Design review of an antibody Fv against a Polymorphobacter N-acetyltransferase

The target was a GNAT superfamily N-acetyltransferase from Polymorphobacter, possibly a single domain of it.

Target sequence: MIRPAIHADIPLLPAIEAAAAMLFRGTHVDGFADAWPNRPETFARAHRAGLLWIAEQDGVPAGFVFGEACPEGLYVRELSVAPRAQQRGLGAALMRTAIAHARALGWGRVLLTTDRTLPWNAPFYARLGFVLVDDAIPPTLRARLAQQARDGFPMQHRCAMLLDCHEQGTAFTAGA

Starting Fv: VH: QVQLLESGAELARPGASVKLSCKASGYKFISYNMQWVRQRPGQGLEWIGAINPSDGDTRYSQKFKGKATLTADTSSSTASMQLSSLASEDSAVYYCARMRRDDAYWGQGTSVTVSS VL: DIQMTQSPSSLSASLGGKVTITCKANQDLLDLLAWYQHKPGKGPRLLIYYAKTLKSGISSRFSGSGSGRDYSFSISNLEPEDAATYYCLQHVNPVRTFGGGTKLEIK

The site combined a nonpolar helical surface (target A15, I16, A18, A19 and M22), a charged patch (R25, D30 and D34) and a loop bearing W36 and R39. Numbering ran sequentially along each chain, without an antibody scheme. All structures and binding outcomes were computed rather than measured.

Round 1. Heavy-chain D57N + light-chain L30Y left predicted affinity about unchanged, and the starting design remained the incumbent. In CDR-H2, neutral asparagine gave up the salt bridge to target R39 and only grazed W36. In CDR-L1, tyrosine kept leucine's packing on target A15 and I16 and also reached A19, A82 and R84. A loss and a gain may have cancelled.

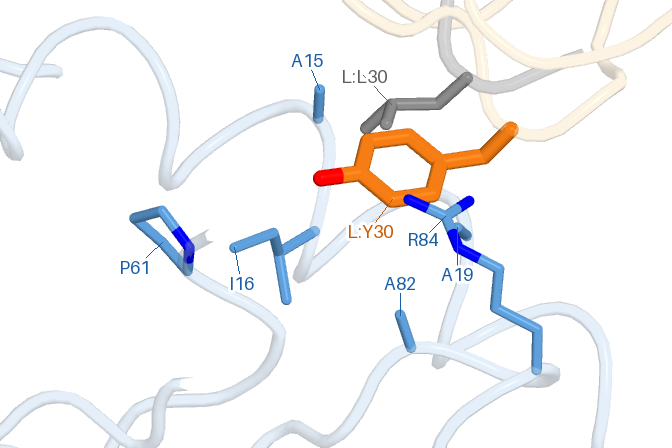
Light-chain L30Y near target A15, I16, A82 and R84, with the old side chain gray, the new one orange and target residues blue. The close-ups each come from a single predicted structure, whose polar contacts are dashed; only those that persist from model to model count as bonds in the text.

Round 2. Heavy-chain S31D + A50R yielded a far looser predicted binder and was discarded. The CDR-H1 serine had brushed target G31, while the CDR-H2 alanine had packed against W36. The mutant could not be placed reliably. A long, charged arginine may have crowded the tryptophan, although the new aspartate could also have contributed.

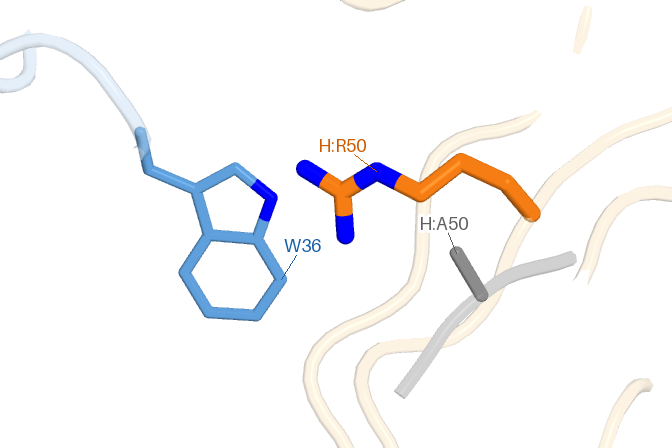
Heavy-chain A50R beside target W36.

Round 3. The binder with heavy-chain R100Y was expected to bind far less avidly than the incumbent and was dropped. This CDR-H3 arginine had formed salt bridges with target D30 and D34 and a hydrogen bond to the D30 backbone. No dependable complex emerged with tyrosine, plausibly because a neutral ring could not replace that charge pairing.

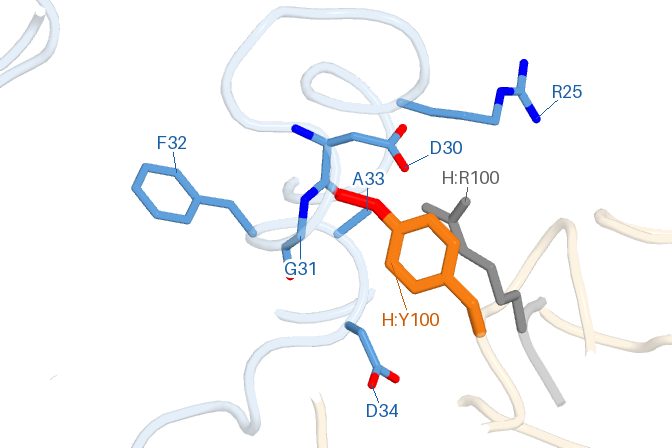
Heavy-chain R100Y near target R25, D30 and D34.

Round 4. With heavy-chain N33F, predicted binding roughly held, and the incumbent stayed. The CDR-H1 asparagine had hydrogen-bonded to the target D34 backbone and rested against W36. Phenylalanine lost that bond but lay against D34, A35 and W36, apparently an even trade of polar contact for broader packing.

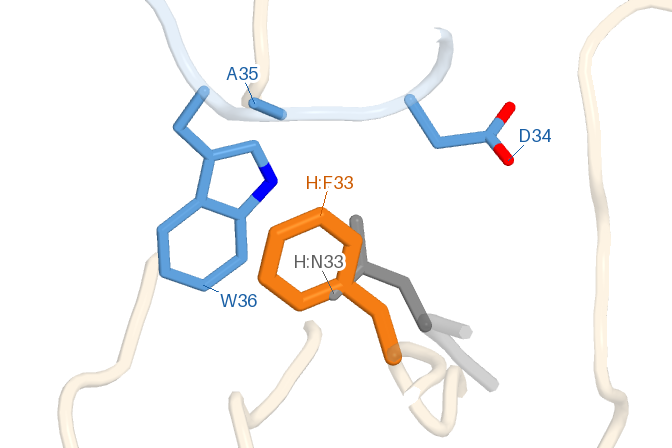
Heavy-chain N33F beside target D34, A35 and W36.

Round 5. Heavy-chain N33Y + light-chain P94A increased predicted affinity and became the incumbent. Tyrosine packed against target A35 and W36 and hydrogen-bonded to the backbone of W36, where asparagine had bonded to that of D34. In CDR-L3, alanine kept proline's contact with target W36 but lost P37. Since phenylalanine had been neutral, the tyrosine hydroxyl may have helped, but neither mutation was tested alone.

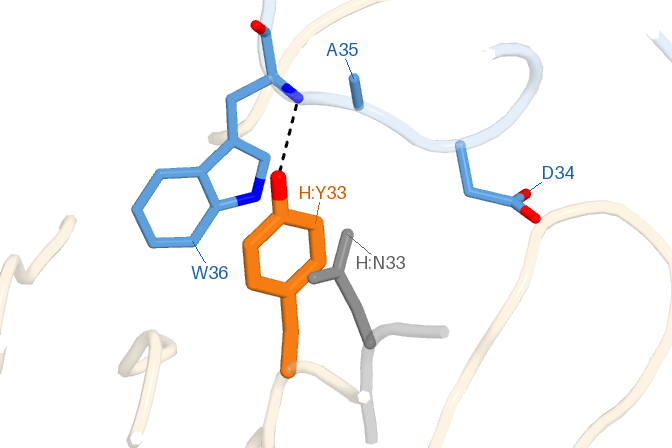
Heavy-chain N33Y beside target D34, A35 and W36.

Round 6. Heavy-chain D57Y + light-chain Y50W gave a much looser binder in the prediction and was rejected. The aspartate had paired with target R39 and touched W36, while the CDR-L2 tyrosine had packed against M22 and hydrogen-bonded to R25. The mutant had no trustworthy pose, so lost charge pairing and excess bulk remained only possible causes.

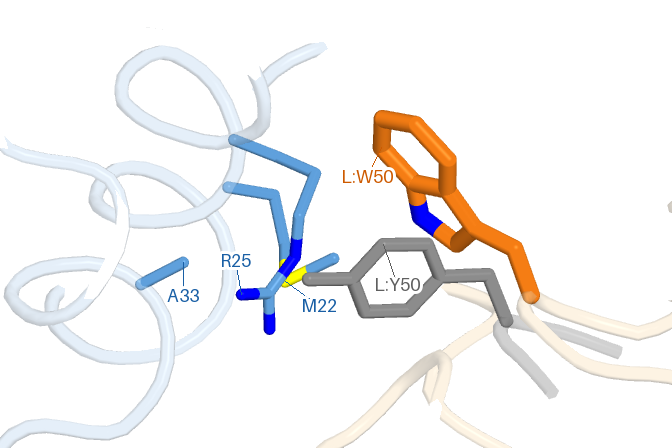
Light-chain Y50W near target M22, R25 and A33.

Round 7. The binder with heavy-chain R101K + light-chain D31K was predicted to bind less avidly than the incumbent and was set aside. In CDR-H3, lysine preserved arginine's hydrogen bonds with target A33 and D34 and added packing on A18 and M22. Light-chain position 31 made no lasting target contact in either form. Light-chain L32 and Y50 both lost M22, but the contacts did not establish which mutation was costly.

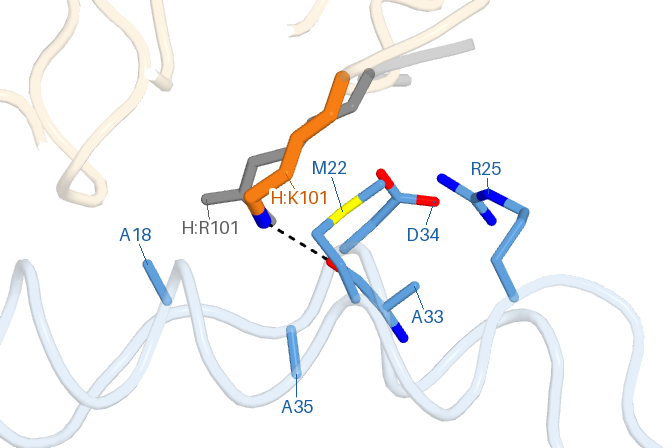
Heavy-chain R101K among target A18, M22, A33 and D34.

Round 8. With heavy-chain D102T + light-chain Y50H, modelled binding worsened, and neither was kept. The CDR-H3 aspartate had formed a salt bridge with target R25, which threonine scarcely reached. Histidine retained tyrosine's packing on M22 but lacked its hydrogen bond to R25. Both mutations thus withdrew a polar partner from the same arginine, a likely source of the decline.

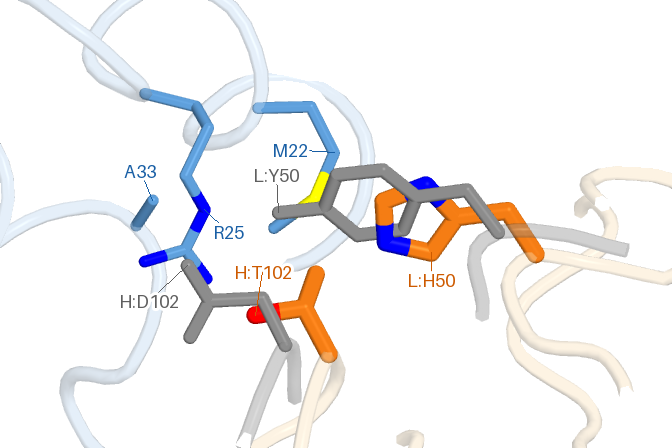
Heavy-chain D102T + light-chain Y50H near target M22, R25 and A33.

Round 9. Heavy-chain Y33R + light-chain L30A decreased predicted affinity, leaving the incumbent in place. Arginine still lay along target A35 and W36, but bonded to the backbone of D34 instead of W36. Alanine kept target A15 while losing I16 and A19, and heavy-chain D57 lost its salt bridge to R39. Thinner helix packing or a disturbed hold on the loop could each have accounted for the result.

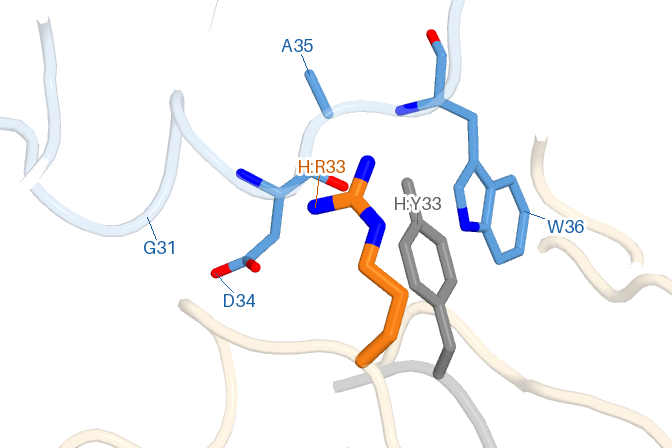
Heavy-chain Y33R near target G31, D34, A35 and W36.

Round 10. Heavy-chain Y33K + R101K yielded a binder predicted to be about equivalent to the incumbent, which was retained. Heavy-chain K33 kept contact with target W36 and shifted its hydrogen bond to the D34 backbone. Heavy-chain K101 kept the bond to target A33, lost the one to D34 and gained packing on A18 and M22. In this pairing, the aromatic ring at position 33 appeared dispensable.

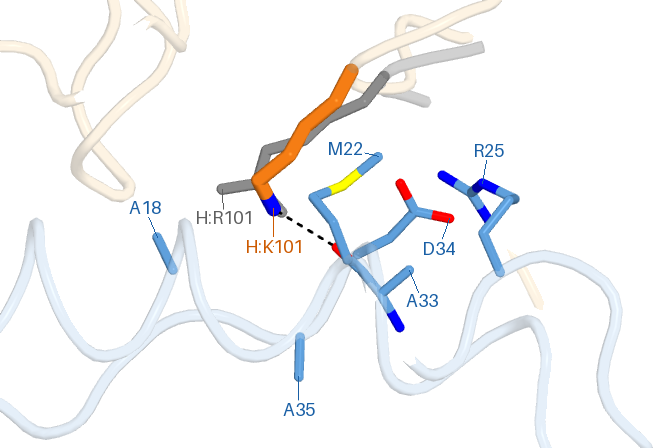
Heavy-chain R101K near target A18, M22, A33 and D34.

Round 11. The binder with heavy-chain Y33W + R59Y was expected to bind much less avidly than the incumbent and went no further. Both original residues had packed against target W36, and the CDR-H2 arginine had also touched R39 despite their like charges. No reliable arrangement was found for the mutant. The new rings may have fitted poorly around W36, though neither could be blamed individually.

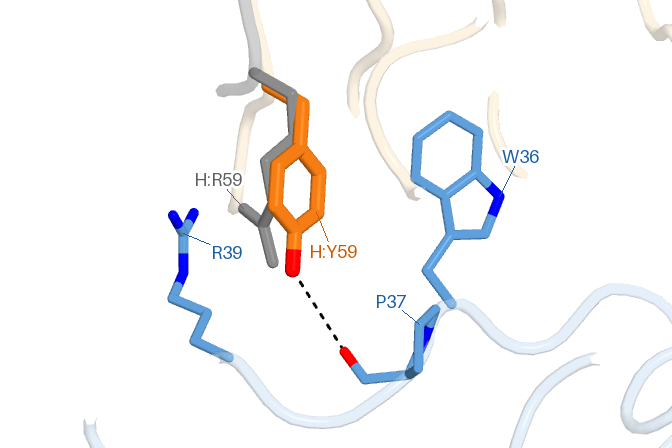
Heavy-chain R59Y beside target W36, P37 and R39.

Round 12. With heavy-chain R101F + light-chain N93S, predicted binding weakened, and the incumbent stood. Phenylalanine packed against target M22, R25 and A33, but the hydrogen bonds with A33 and D34 disappeared, as did the bond from light-chain Y50 to R25. In CDR-L3, serine lost asparagine's marginal contact with target P37. The added packing seemingly failed to repay the polar losses.

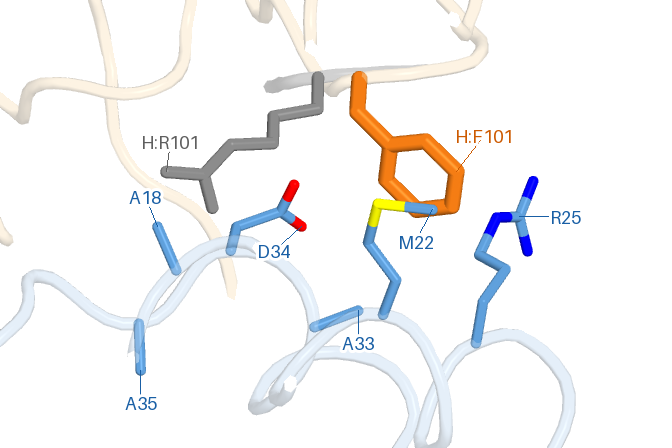
Heavy-chain R101F among target M22, R25, A33 and D34.

Round 13. Heavy-chain R100L lowered predicted affinity and was not carried forward. Leucine still touched target D34 but could not form arginine's salt bridges with D30 and D34. Together with round 3, this suggested that a positive charge here was worth more than any repulsion from nearby target R25.

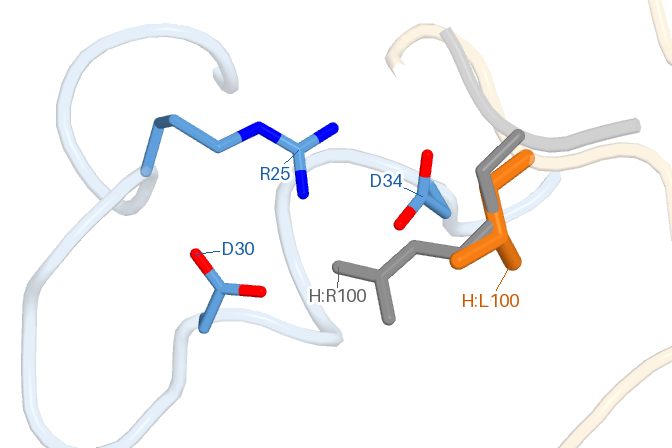
Heavy-chain R100L near target R25, D30 and D34.

Round 14. Light-chain V92A yielded a tighter predicted binder, which became the incumbent. Valine and alanine both packed against target A15 from CDR-L3. Elsewhere, heavy-chain D102 no longer sat close to the like-charged target D30, and light-chain Y50 lost its hydrogen bond to R25. The smaller side chain may have seated more easily against the helix, but the contacts offered no clear explanation.

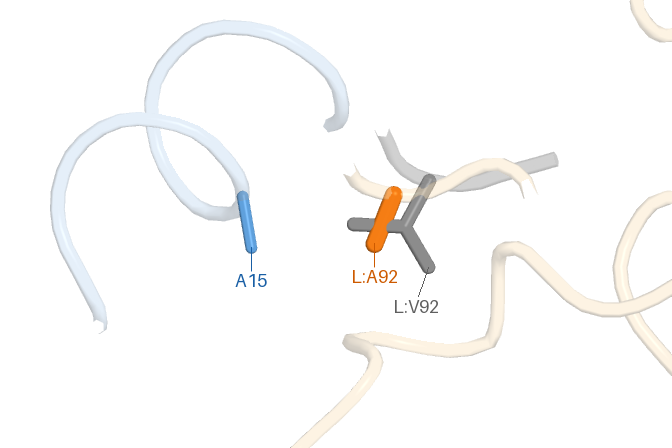
Light-chain V92A beside target A15.

Round 15. The binder with light-chain L30Y + N93L was predicted to bind more avidly than the incumbent and replaced it. Tyrosine kept target A15, I16 and A82, gave up A19, reached L12 and R84, and hydrogen-bonded to the P61 backbone. Leucine packed against target P14 and A15, which asparagine had only skimmed. Light-chain Q27 also gained a hydrogen bond to the target P11 backbone. Wider coverage of the helix probably helped, though each mutation's share was unresolved.

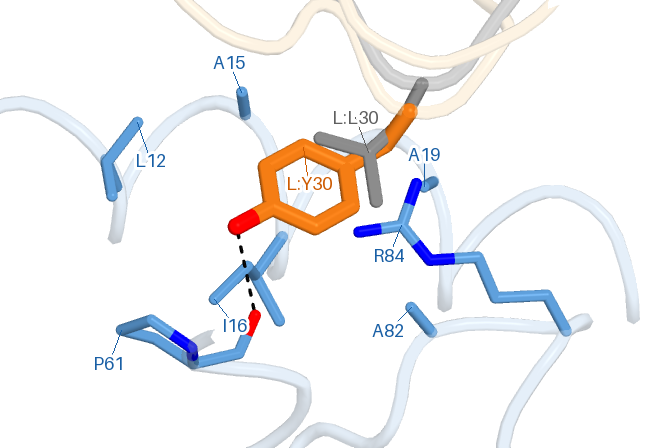
Light-chain L30Y among target L12, A15, I16, P61, A82 and R84.

Round 16. With light-chain L32D + Y50W, computed binding worsened, and the pair was dropped. The CDR-L1 leucine had covered target A18, A19 and M22, whereas aspartate hardly met the alanines. Tryptophan kept tyrosine's contact with M22 and added A19 and P83. A carboxylate facing a nonpolar surface was a plausible cost, but Y50W, also present in round 6, could not be cleared.

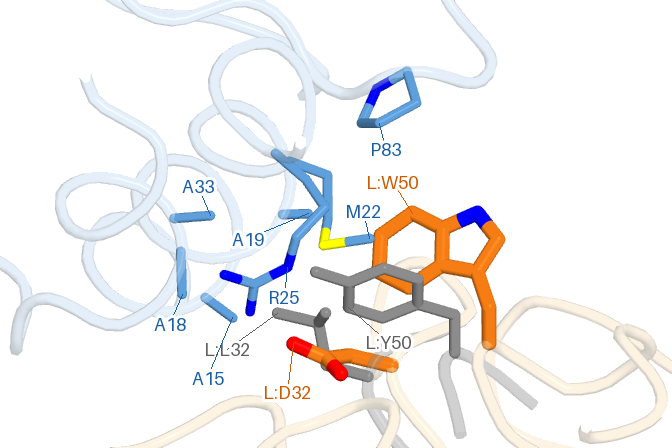
Light-chain L32D + Y50W near target A18, A19, M22 and P83.

The best design was the incumbent from round 15, carrying heavy-chain N33Y and light-chain L30Y + V92A + N93L + P94A. It was predicted to bind far better than the start, with a confidently modelled interface.

Final Fv: VH: QVQLLESGAELARPGASVKLSCKASGYKFISYYMQWVRQRPGQGLEWIGAINPSDGDTRYSQKFKGKATLTADTSSSTASMQLSSLASEDSAVYYCARMRRDDAYWGQGTSVTVSS VL: DIQMTQSPSSLSASLGGKVTITCKANQDLYDLLAWYQHKPGKGPRLLIYYAKTLKSGISSRFSGSGSGRDYSFSISNLEPEDAATYYCLQHALAVRTFGGGTKLEIK

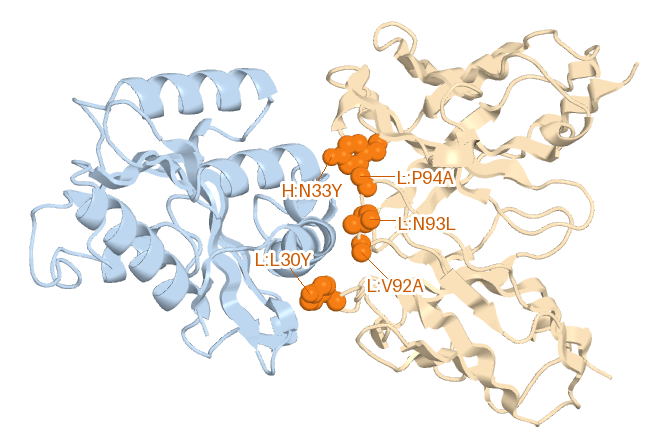
The whole final complex, with the target pale blue, the binder pale orange and side chains that differ from the start as orange spheres.

The predictions favored a light chain that met the target's helical surface with largely nonpolar side chains. These were tyrosine at 30, reaching toward target P61 and R84, leucines at 32 and 93, and tyrosine at 50 against M22. A small alanine at light-chain 92 was the only gain traced to a single mutation. At the charged patch, the preferred heavy chain paired R100 with target D30 and D34, paired D102 with R25, and offered a hydrogen-bond donor at 101 to the A33 backbone.

Around target W36, the favored designs kept light-chain A94 and heavy-chain Y33, N52, D57 and R59, with D57 also pairing with target R39. Lysine was tolerated at heavy-chain 33 alongside R101K. The clearest thing to avoid was replacing heavy-chain R100 with a neutral aromatic or aliphatic residue. Less certainly, because the mutations came in pairs, the predictions disfavored new bulky groups around W36 beyond a single ring at heavy-chain 33, withdrawing polar partners from R25, shrinking light-chain 30, an acid at light-chain 32 and tryptophan at light-chain 50.